Reshaping a minibinder against guanylate kinase

A glutamate on one helix of guanylate kinase from Actinomycetota presents its negative charge beside a strand with exposed backbone and hydrophobic side chains. This is the site that a 64-residue minibinder is designed to cover. Every structure and binding outcome here comes from computational prediction, and none has been measured.

Target sequence: MNTNDSSLVIVVSGPGGVGKSTIVEKLVQRDERLWLSRSWTTREQRPGEASDAYKFVSRREFEDNIAANGFLEWTDFLGNLYGTPTPRPPAGKDTVLEIEVDGAQQVKRLNASALLLFVLPPSRQEQKARLRGRGDADQKVEKRLRKAEEEEPVGKAIADYVIINDDLESTLEEMSRIIAYERKQRTSS

Starting binder sequence: QEEISPLEFFVSFAKKNPELLTPKLFRVGQKLFRKEAKKNPKNEEKYLELRFELVKLYKEKEKQ

In silico complex, binder last:
């Protein structure tokens, strides 16, 4: 992955049920320099999920884009495909990627300078409750919880910052401070 | 006689006692950062360095 010389690539990752999409949405709302690069997925849109949370595509559409080299990275997560299109941020913007741990690992390998913010839920119980509240079947909830146990050591290992989302406002303030700091460090050198 | 912030003291403690840096104590360090950065914005860069150090300690504990 070739980074824009002056732009920061920010990866927000974390296990299911951590509030990743809400965090990213609000970060982008608060910081006009942030631009969200939406991932593609073959997963069905959930009840109540925003239509632009992903680019929801068929498996064939996804595979066609693989063949066209349209993804920076892609992965199979619990039987569905997720892919990060090569970022094309508007001038003066930094890229935000909202991706699962496997994809985040690939991005960090390709671009070690990417700022990886790994977000954790405050407890396993709250994570479980959030996944159930999304309408997922109990079997799918248990599968995602087991996957989260496997992902957390990996996410912690690759992360530049590990952040527990125990209070949304405080999390957003902290992430904004981190992003502003990292912008300064990278442009000063 | 020193003007050590609560976060600075906490990170120093965690360096000396890495086995005690459980998820609960890591969360305490996170809350201290958020409080201190808001209270003393002139020292924000120092607090961010300490926040990053706390993450390093937490990651090293996972490898032991």
């Amino acid at each position: 992955m070739n980074t824009n010389d002056s732009s920061l690539v920010i990866v927000v990752s974390g296990p299911g049920g951590v509030g990743k999409s809400t965090i990213v949405e609000k970060l982008v709302q608060r910081d006009e320099r942030l631009w969200l690069s939406r991932s593609w997925t073959t997963r069905e849109q959930r009840p109540g999920e925003a239509s632009d949370a992903y680019k929801f595509v068929s498996r064939r559409e996804f595979e066609d884009n693989i063949a066209a080299n349209g993804f920076l990275e892609w992965t199979d997560f619990l039987g569905n495909l997720y892919g990060t299109p090569t970022p094309r941020p508007p001038a003066g913007k930094d890229t935000v990627l909202e991706i699962e741990v496997d994809g985040a690992q690939q991005v960090k390998r390709l671009n070690a300078s990417a700022l990886l913010l790994f977000v954790l839920p405050p407890s396993r119980q709250e994570q479980k409750a959030r996944l159930r509240g999304r309408g997922d079947a109990d079997q799918k909830v248990e599968k995602r919880l087991r996957k989260a146990e496997e992902e957390e050591p990996v996410g912690k290992a690759i992360a530049d910052y590990v952040i527990i989302n125990d209070d949304l406002e405080s999390t957003l303030e902290e992430m904004s401070r981190i992003i502003a700091y990292e912008r300064k460090q990278r442009t000063s050198s | 006689q020193e003007e050590i912030s609560p976060l600075e003291f906490f990170v120093s403690f965690a360096k000396k006692n890495p086995e005690l840096l459980t998820p609960k104590l890591f969360r305490v360090g996170q809350k201290l950062f958020r409080k201190e950065a808001k209270k003393n914005p002139k020292n924000e860069e120092k607090y961010l360095e300490l926040r990053f150090e706390l993450v390093k300690l937490y990651k090293e504990k996972e490898k032991q």

Residues numbered above 100 belong to the target, and the lower numbers belong to the binder. The glutamate is Glu174, on a helix that also carries Arg177, Ile178 and Tyr181. The strand runs from Tyr161 to Ile164, with loop residue Asp166 just beyond it. The binder meets this surface with its second helix, including Phe26 to Ala37, and its third, including Glu44 to Glu62. Each design is made from the best one so far, called the reference, and compared with it.

With F33K/R51L, the binder is predicted to bind much more loosely. Lys33 replaces a phenylalanine resting against Glu174 and forms a salt bridge with it. Leu51, however, only leans on Tyr161, giving up the arginine's salt bridge to Glu174 and hydrogen bond to the Val162 backbone. The binder also sits differently on the target. The new charge pair evidently does not make up for what is lost, though neither change can be blamed alone.

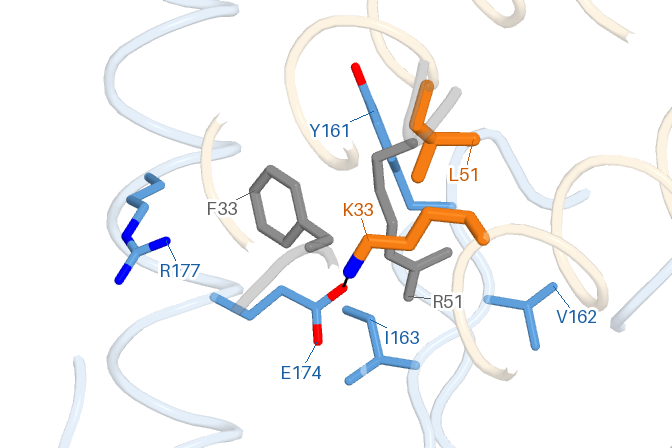
R51L and F33K near target Tyr161, Val162, Glu174 and Arg177, with old side chains in gray, new ones in orange and target residues in blue. Only one of the repeated predictions is pictured each time, with dashes for its possible hydrogen bonds; the text counts only contacts that most of the models share.

The expectation for L48M is that binding stays about the same. Methionine keeps the leucine's contacts with Arg177, Ile178 and Tyr181 and also reaches Tyr161. Elsewhere, Lys38 gains a salt bridge to Glu173 while Glu44 loses its bridge to Arg177. Either hydrophobic side chain seems to suit this patch, and the starting design remains the reference.

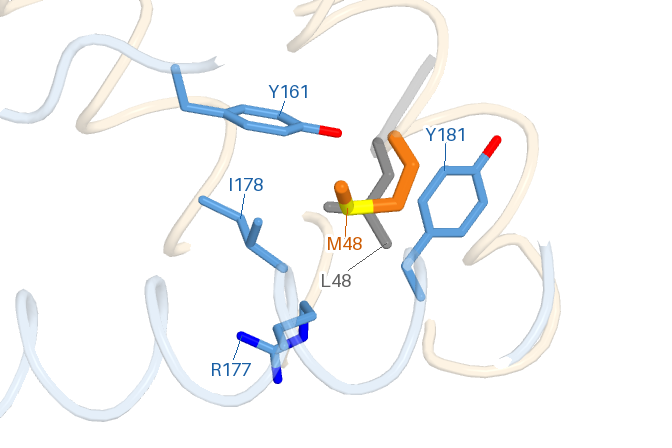
L48M with target Tyr161, Arg177, Ile178 and Tyr181.

Against the reference, K31M/E45R/L48Q/R51Y loses heavily on predicted affinity. The model cannot place this binder reliably, so there are no new contacts to read. Lys31 only grazes Asp166 in the reference and Glu45 lies against Tyr181, but the other changes put a polar glutamine where leucine covers a hydrophobic patch and remove Arg51's polar links. Their separate effects are unknown.

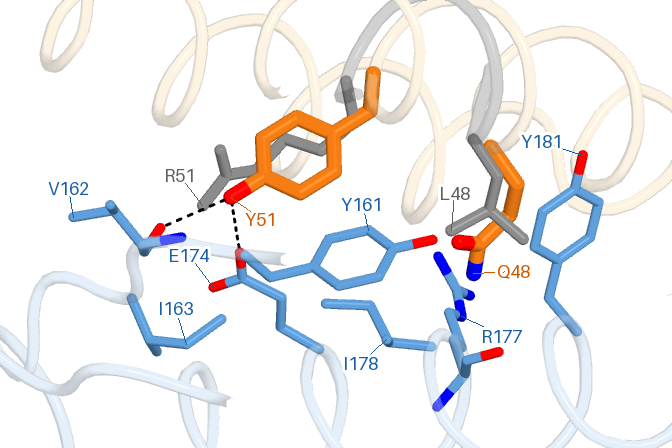
R51Y and L48Q with target Tyr161, Val162, Glu174, Arg177, Ile178 and Tyr181.

The E44Y/K59L design is also modelled as a far looser binder, again without a dependable position on the target. In the reference, Glu44 pairs with Arg177, and Lys59 hydrogen bonds to the backbone of Ala157 and Ala159. Tyrosine has no charge to offer the first site and leucine has no side-chain donor for the second, so the third helix may lose a hold near each end.

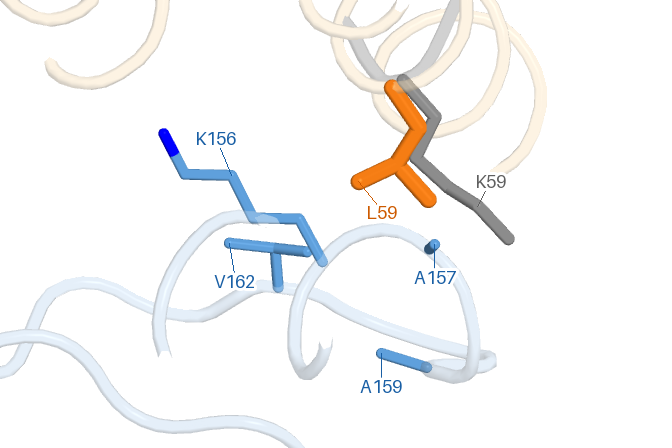
K59L laid onto the earlier design's pose, with target Lys156, Ala157, Ala159 and Val162.

R51Y alone is expected to weaken binding greatly. No trustworthy complex emerges to show what the tyrosine does. In this setting, removing the arginine that links Glu174 to the Val162 backbone, and putting a rigid ring in its place, appears to unsettle the interface.

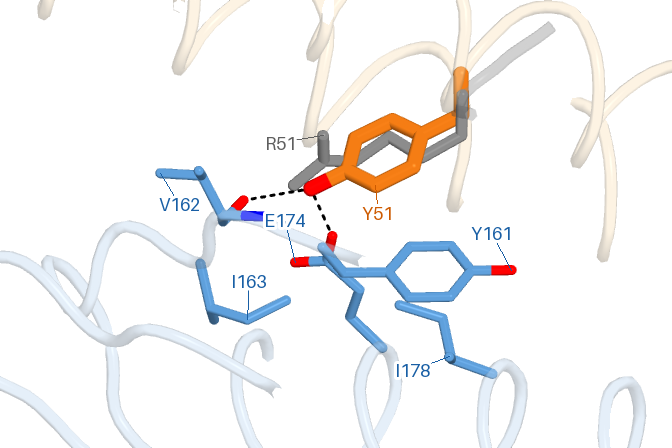
R51Y with target Tyr161, Val162, Ile163, Glu174 and Ile178.

Compared with the reference, V55N wins on predicted affinity. Valine simply rests against Tyr161, whereas asparagine keeps that contact and hydrogen bonds to the backbone of Asp160 and Val162. Exposed backbone offers polar groups that a valine side chain cannot satisfy, and a short amide probably suits them without needing much more room. Gln30 also settles against Glu174, and Arg51 against Tyr161. This design becomes the reference.

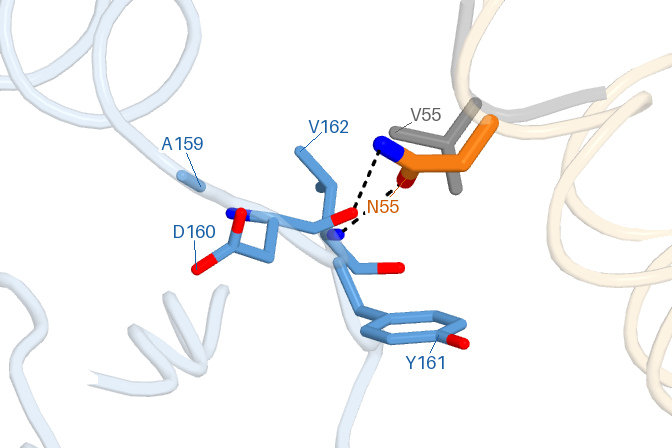
V55N with target Ala159, Asp160, Tyr161 and Val162.

With R34K/E62D, the modelled binder holds the target more loosely. Asp62 keeps the glutamate's salt bridge to Lys156. Lys34 still pairs with Glu174 and forms a hydrogen bond to Ser170, but it loses the arginine's links to Asp166, Thr171 and the Ile164 backbone. Arginine's broad guanidinium group can serve more partners than lysine's amine, making position 34 the likelier cause, although the changes are not separated.

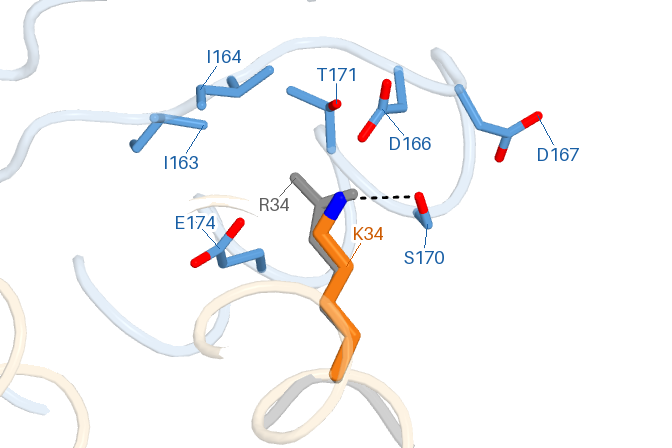
R34K with target Ile164, Asp166, Ser170, Thr171 and Glu174.

The prediction for F26Y/E49Q is weaker binding. Tyr26 lies against Val162 and Ile164 as the phenylalanine does and adds a hydrogen bond to the Val162 backbone. Position 49 hardly reaches Tyr181 with either side chain. The contacts do not explain the decline, and an extra hydrogen bond is no guarantee of a better design.

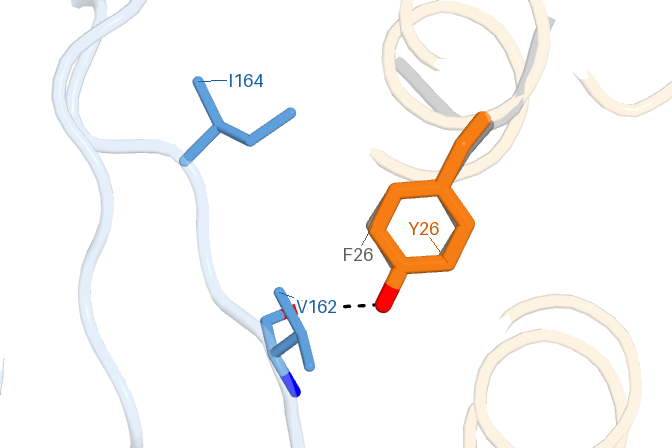
F26Y with target Val162 and Ile164.

Against the reference, N55H loses by a wide margin on predicted affinity. Histidine keeps the backbone hydrogen bonds to Asp160 and Val162, adds one to Ala159 and touches the whole stretch between them, while Phe33 loses contact with Arg177. The local contacts look richer, so they do not account for the result. One possibility is that the ring is too bulky for a spot that accommodates valine and asparagine.

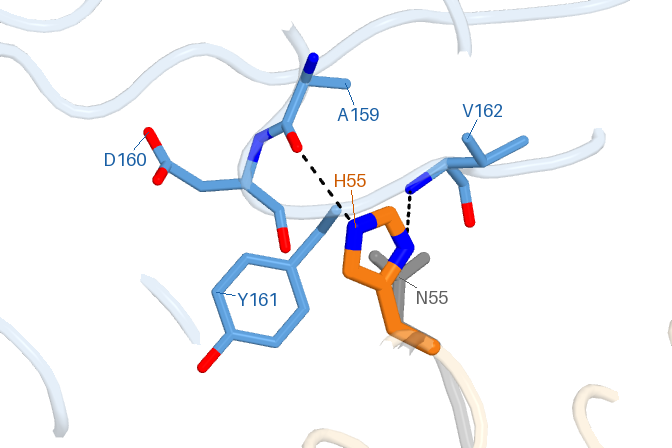
N55H with target Ala159, Asp160, Tyr161 and Val162.

R34E gives a binder predicted to bind far more loosely. Glutamate finds a salt bridge with Arg177, but it sits close to the like charges of Glu173 and Glu174 and forfeits the arginine's pairing with Asp166 and Glu174. This corner of the target is largely acidic, so repulsion probably compounds the loss of the arginine's bonds.

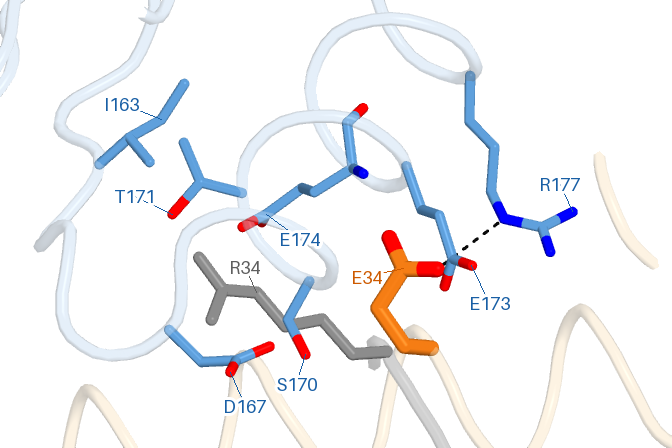
R34E with target Ser170, Thr171, Glu173, Glu174 and Arg177.

R27Q/F33L is expected to weaken binding sharply. Gln27 still touches Ile164 but loses all of the arginine's contact with Asp166, including the salt bridge. Leu33 stays against Glu174 but no longer reaches Arg177, and Leu48 loses contact with Ile178. Both new side chains are smaller, and reduced coverage of the target may be the shared problem.

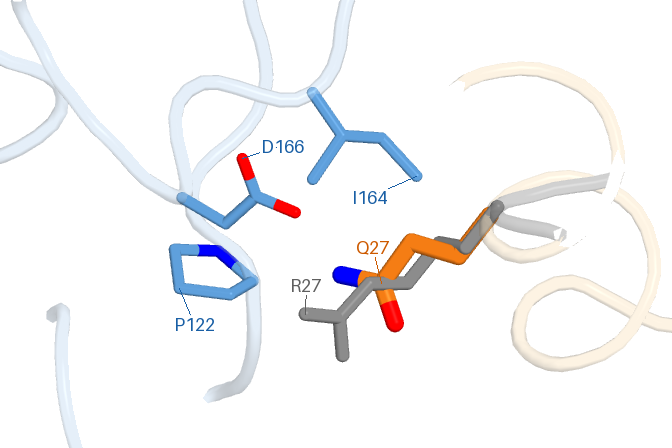
R27Q with target Pro122, Ile164 and Asp166.

Set beside the reference, R27Y/A37V comes out ahead on predicted affinity. Tyr27 exchanges the salt bridge to Asp166 for a hydrogen bond, keeps contact with Ile164 and extends to Pro122. Val37 rests against Arg177 as alanine does, with more hydrophobic surface to offer. Either change may contribute, but a positive charge at position 27 is evidently dispensable in this pairing. Both changes join V55N in the new reference.

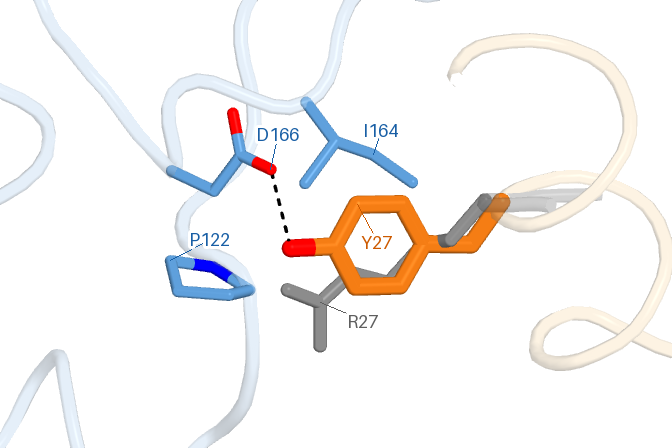
R27Y with target Pro122, Ile164 and Asp166.

With R34K/E44L, predicted binding is much looser, and the model finds no reliable arrangement for the complex. The design removes both Arg34's network around Asp166 and Glu174 and Glu44's salt bridge to Arg177. Each residue has been replaced in earlier designs that also fare worse, which suggests that both matter, though this pair cannot divide the blame.

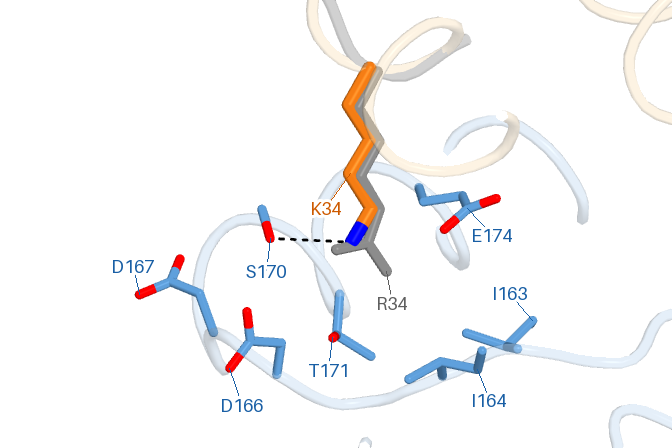
R34K with target Ile164, Asp166, Ser170, Thr171 and Glu174.

E49D is expected to leave binding essentially unchanged. The shorter aspartate still touches Tyr181 and adds a hydrogen bond to it. At the edge of the interface, such a bond may do little more than replace one with water. The reference keeps Glu49.

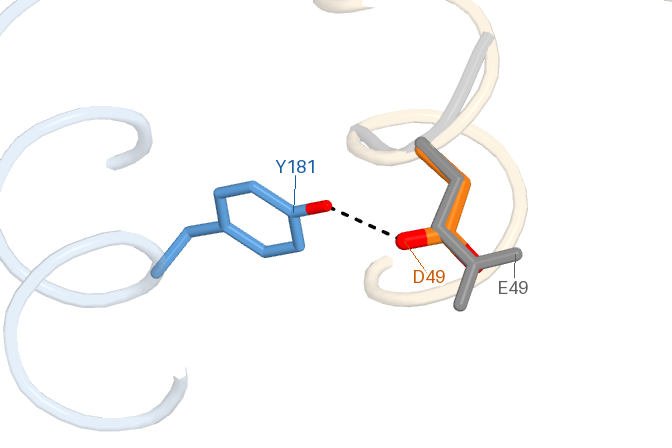
E49D with target Tyr181.

Against the present reference, R51Y alone again loses heavily on predicted affinity. This time the complex can be read: tyrosine lies against Tyr161 and Glu174 and hydrogen bonds to the latter, but the arginine's salt bridge and its bond to the Val162 backbone are gone. Arg34 also loses its hydrogen bond to Thr171, and Tyr27 its contact with Pro122. Tyr58 and Lys59 gain contacts with Val162 and Ile158, apparently too little to compensate here.

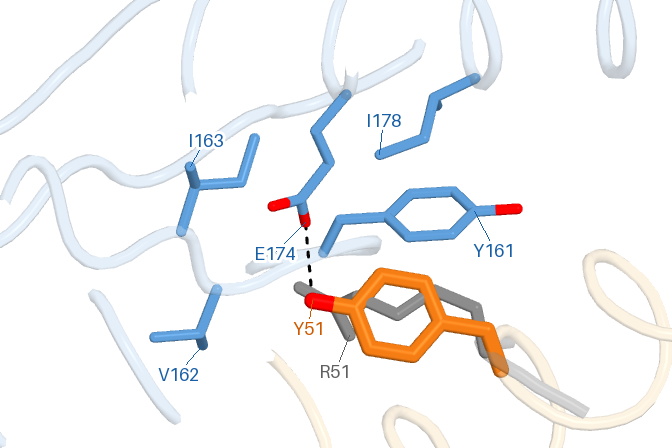
R51Y with target Tyr161, Val162, Ile163, Glu174 and Ile178.

The V37I/F52A design is modelled as binding about as well as the reference. Ile37 takes over valine's contact with Arg177, and Ala52 still touches Tyr161 despite losing the phenyl ring. That ring may contribute little, unless the larger residue at 37 offsets its loss. Neither change is carried forward.

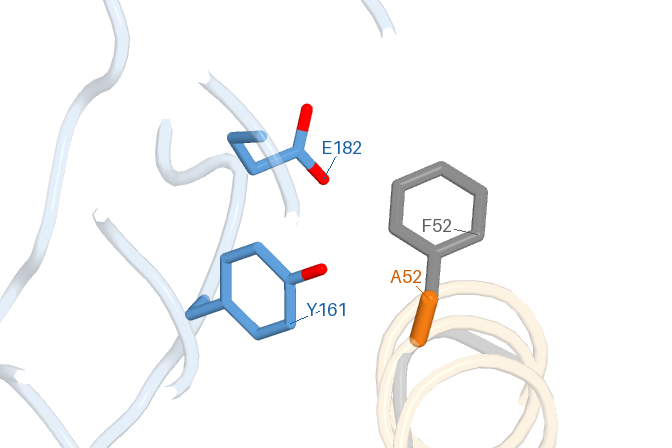
F52A with target Tyr161 and Glu182.

The prediction for P23L/L48M/R51Y/F52H is stronger binding. Leu23 reaches Leu120, giving a hydrophobic contact where proline has no steady partner. Met48 covers Arg177, Ile178 and Tyr181 as leucine does. Tyr51 again trades the arginine's polar links for contact with Tyr161 and a hydrogen bond to Glu174. His52 hydrogen bonds to Tyr161, which phenylalanine only touches, and leans on Tyr181.

R51Y alone is strongly unfavorable on the same reference, and L48M is neutral on the starting design, so the gain seems to depend on the combination. Leu23 and His52 may add enough to outweigh the cost of Tyr51, or the new neighbors may accommodate its ring better. No variant distinguishes these explanations, and all four changes are carried forward.

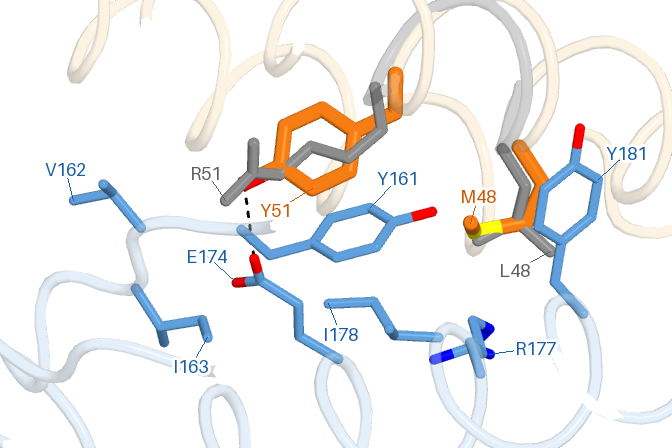
R51Y and L48M with target Tyr161, Val162, Glu174, Arg177, Ile178 and Tyr181.

This last design is the best overall, with a confidently modelled interface and far stronger predicted binding than the start. It carries P23L/R27Y/A37V/L48M/R51Y/F52H/V55N.

Final binder sequence: QEEISPLEFFVSFAKKNPELLTLKLFYVGQKLFRKEVKKNPKNEEKYMELYHELNKLYKEKEKQ

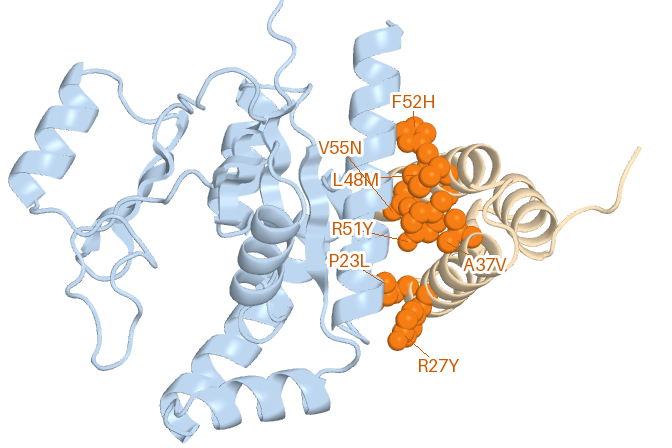
The whole final complex, with the target in pale blue, the binder in pale orange and side chains that differ from the start as orange spheres.

The predictions favor a binder that matches the target's charges and satisfies its exposed backbone. They favor arginine at 34, spanning Asp166, Glu174 and the Ile164 backbone, and a small amide at 55 beside the Val162 backbone, the only change to help on its own. The better designs also keep Gln30 against Ile164, Glu44 paired with Arg177, Lys59 along the loop at Ala157 and an acid at 62 facing Lys156. Around these polar contacts, they place phenylalanine at 26 over Val162, leucine or methionine at 48 over Ile178, and valine or isoleucine at 37 against Arg177. Tyrosine at 27, which reaches both Ile164 and Asp166, is favored together with Val37.

Position 51 appears to need a hydrogen bond donor for Glu174: arginine serves, while tyrosine is favored only in the company of Leu23, Met48 and His52. The predictions argue against an acid at 34, histidine at 55 and tyrosine introduced alone at 51, and, less directly, against lysine at 34 or shrinking positions 27 and 33 together. Throughout, they favor side chains that fit their neighbors and preserve the central polar links over those that merely add contacts.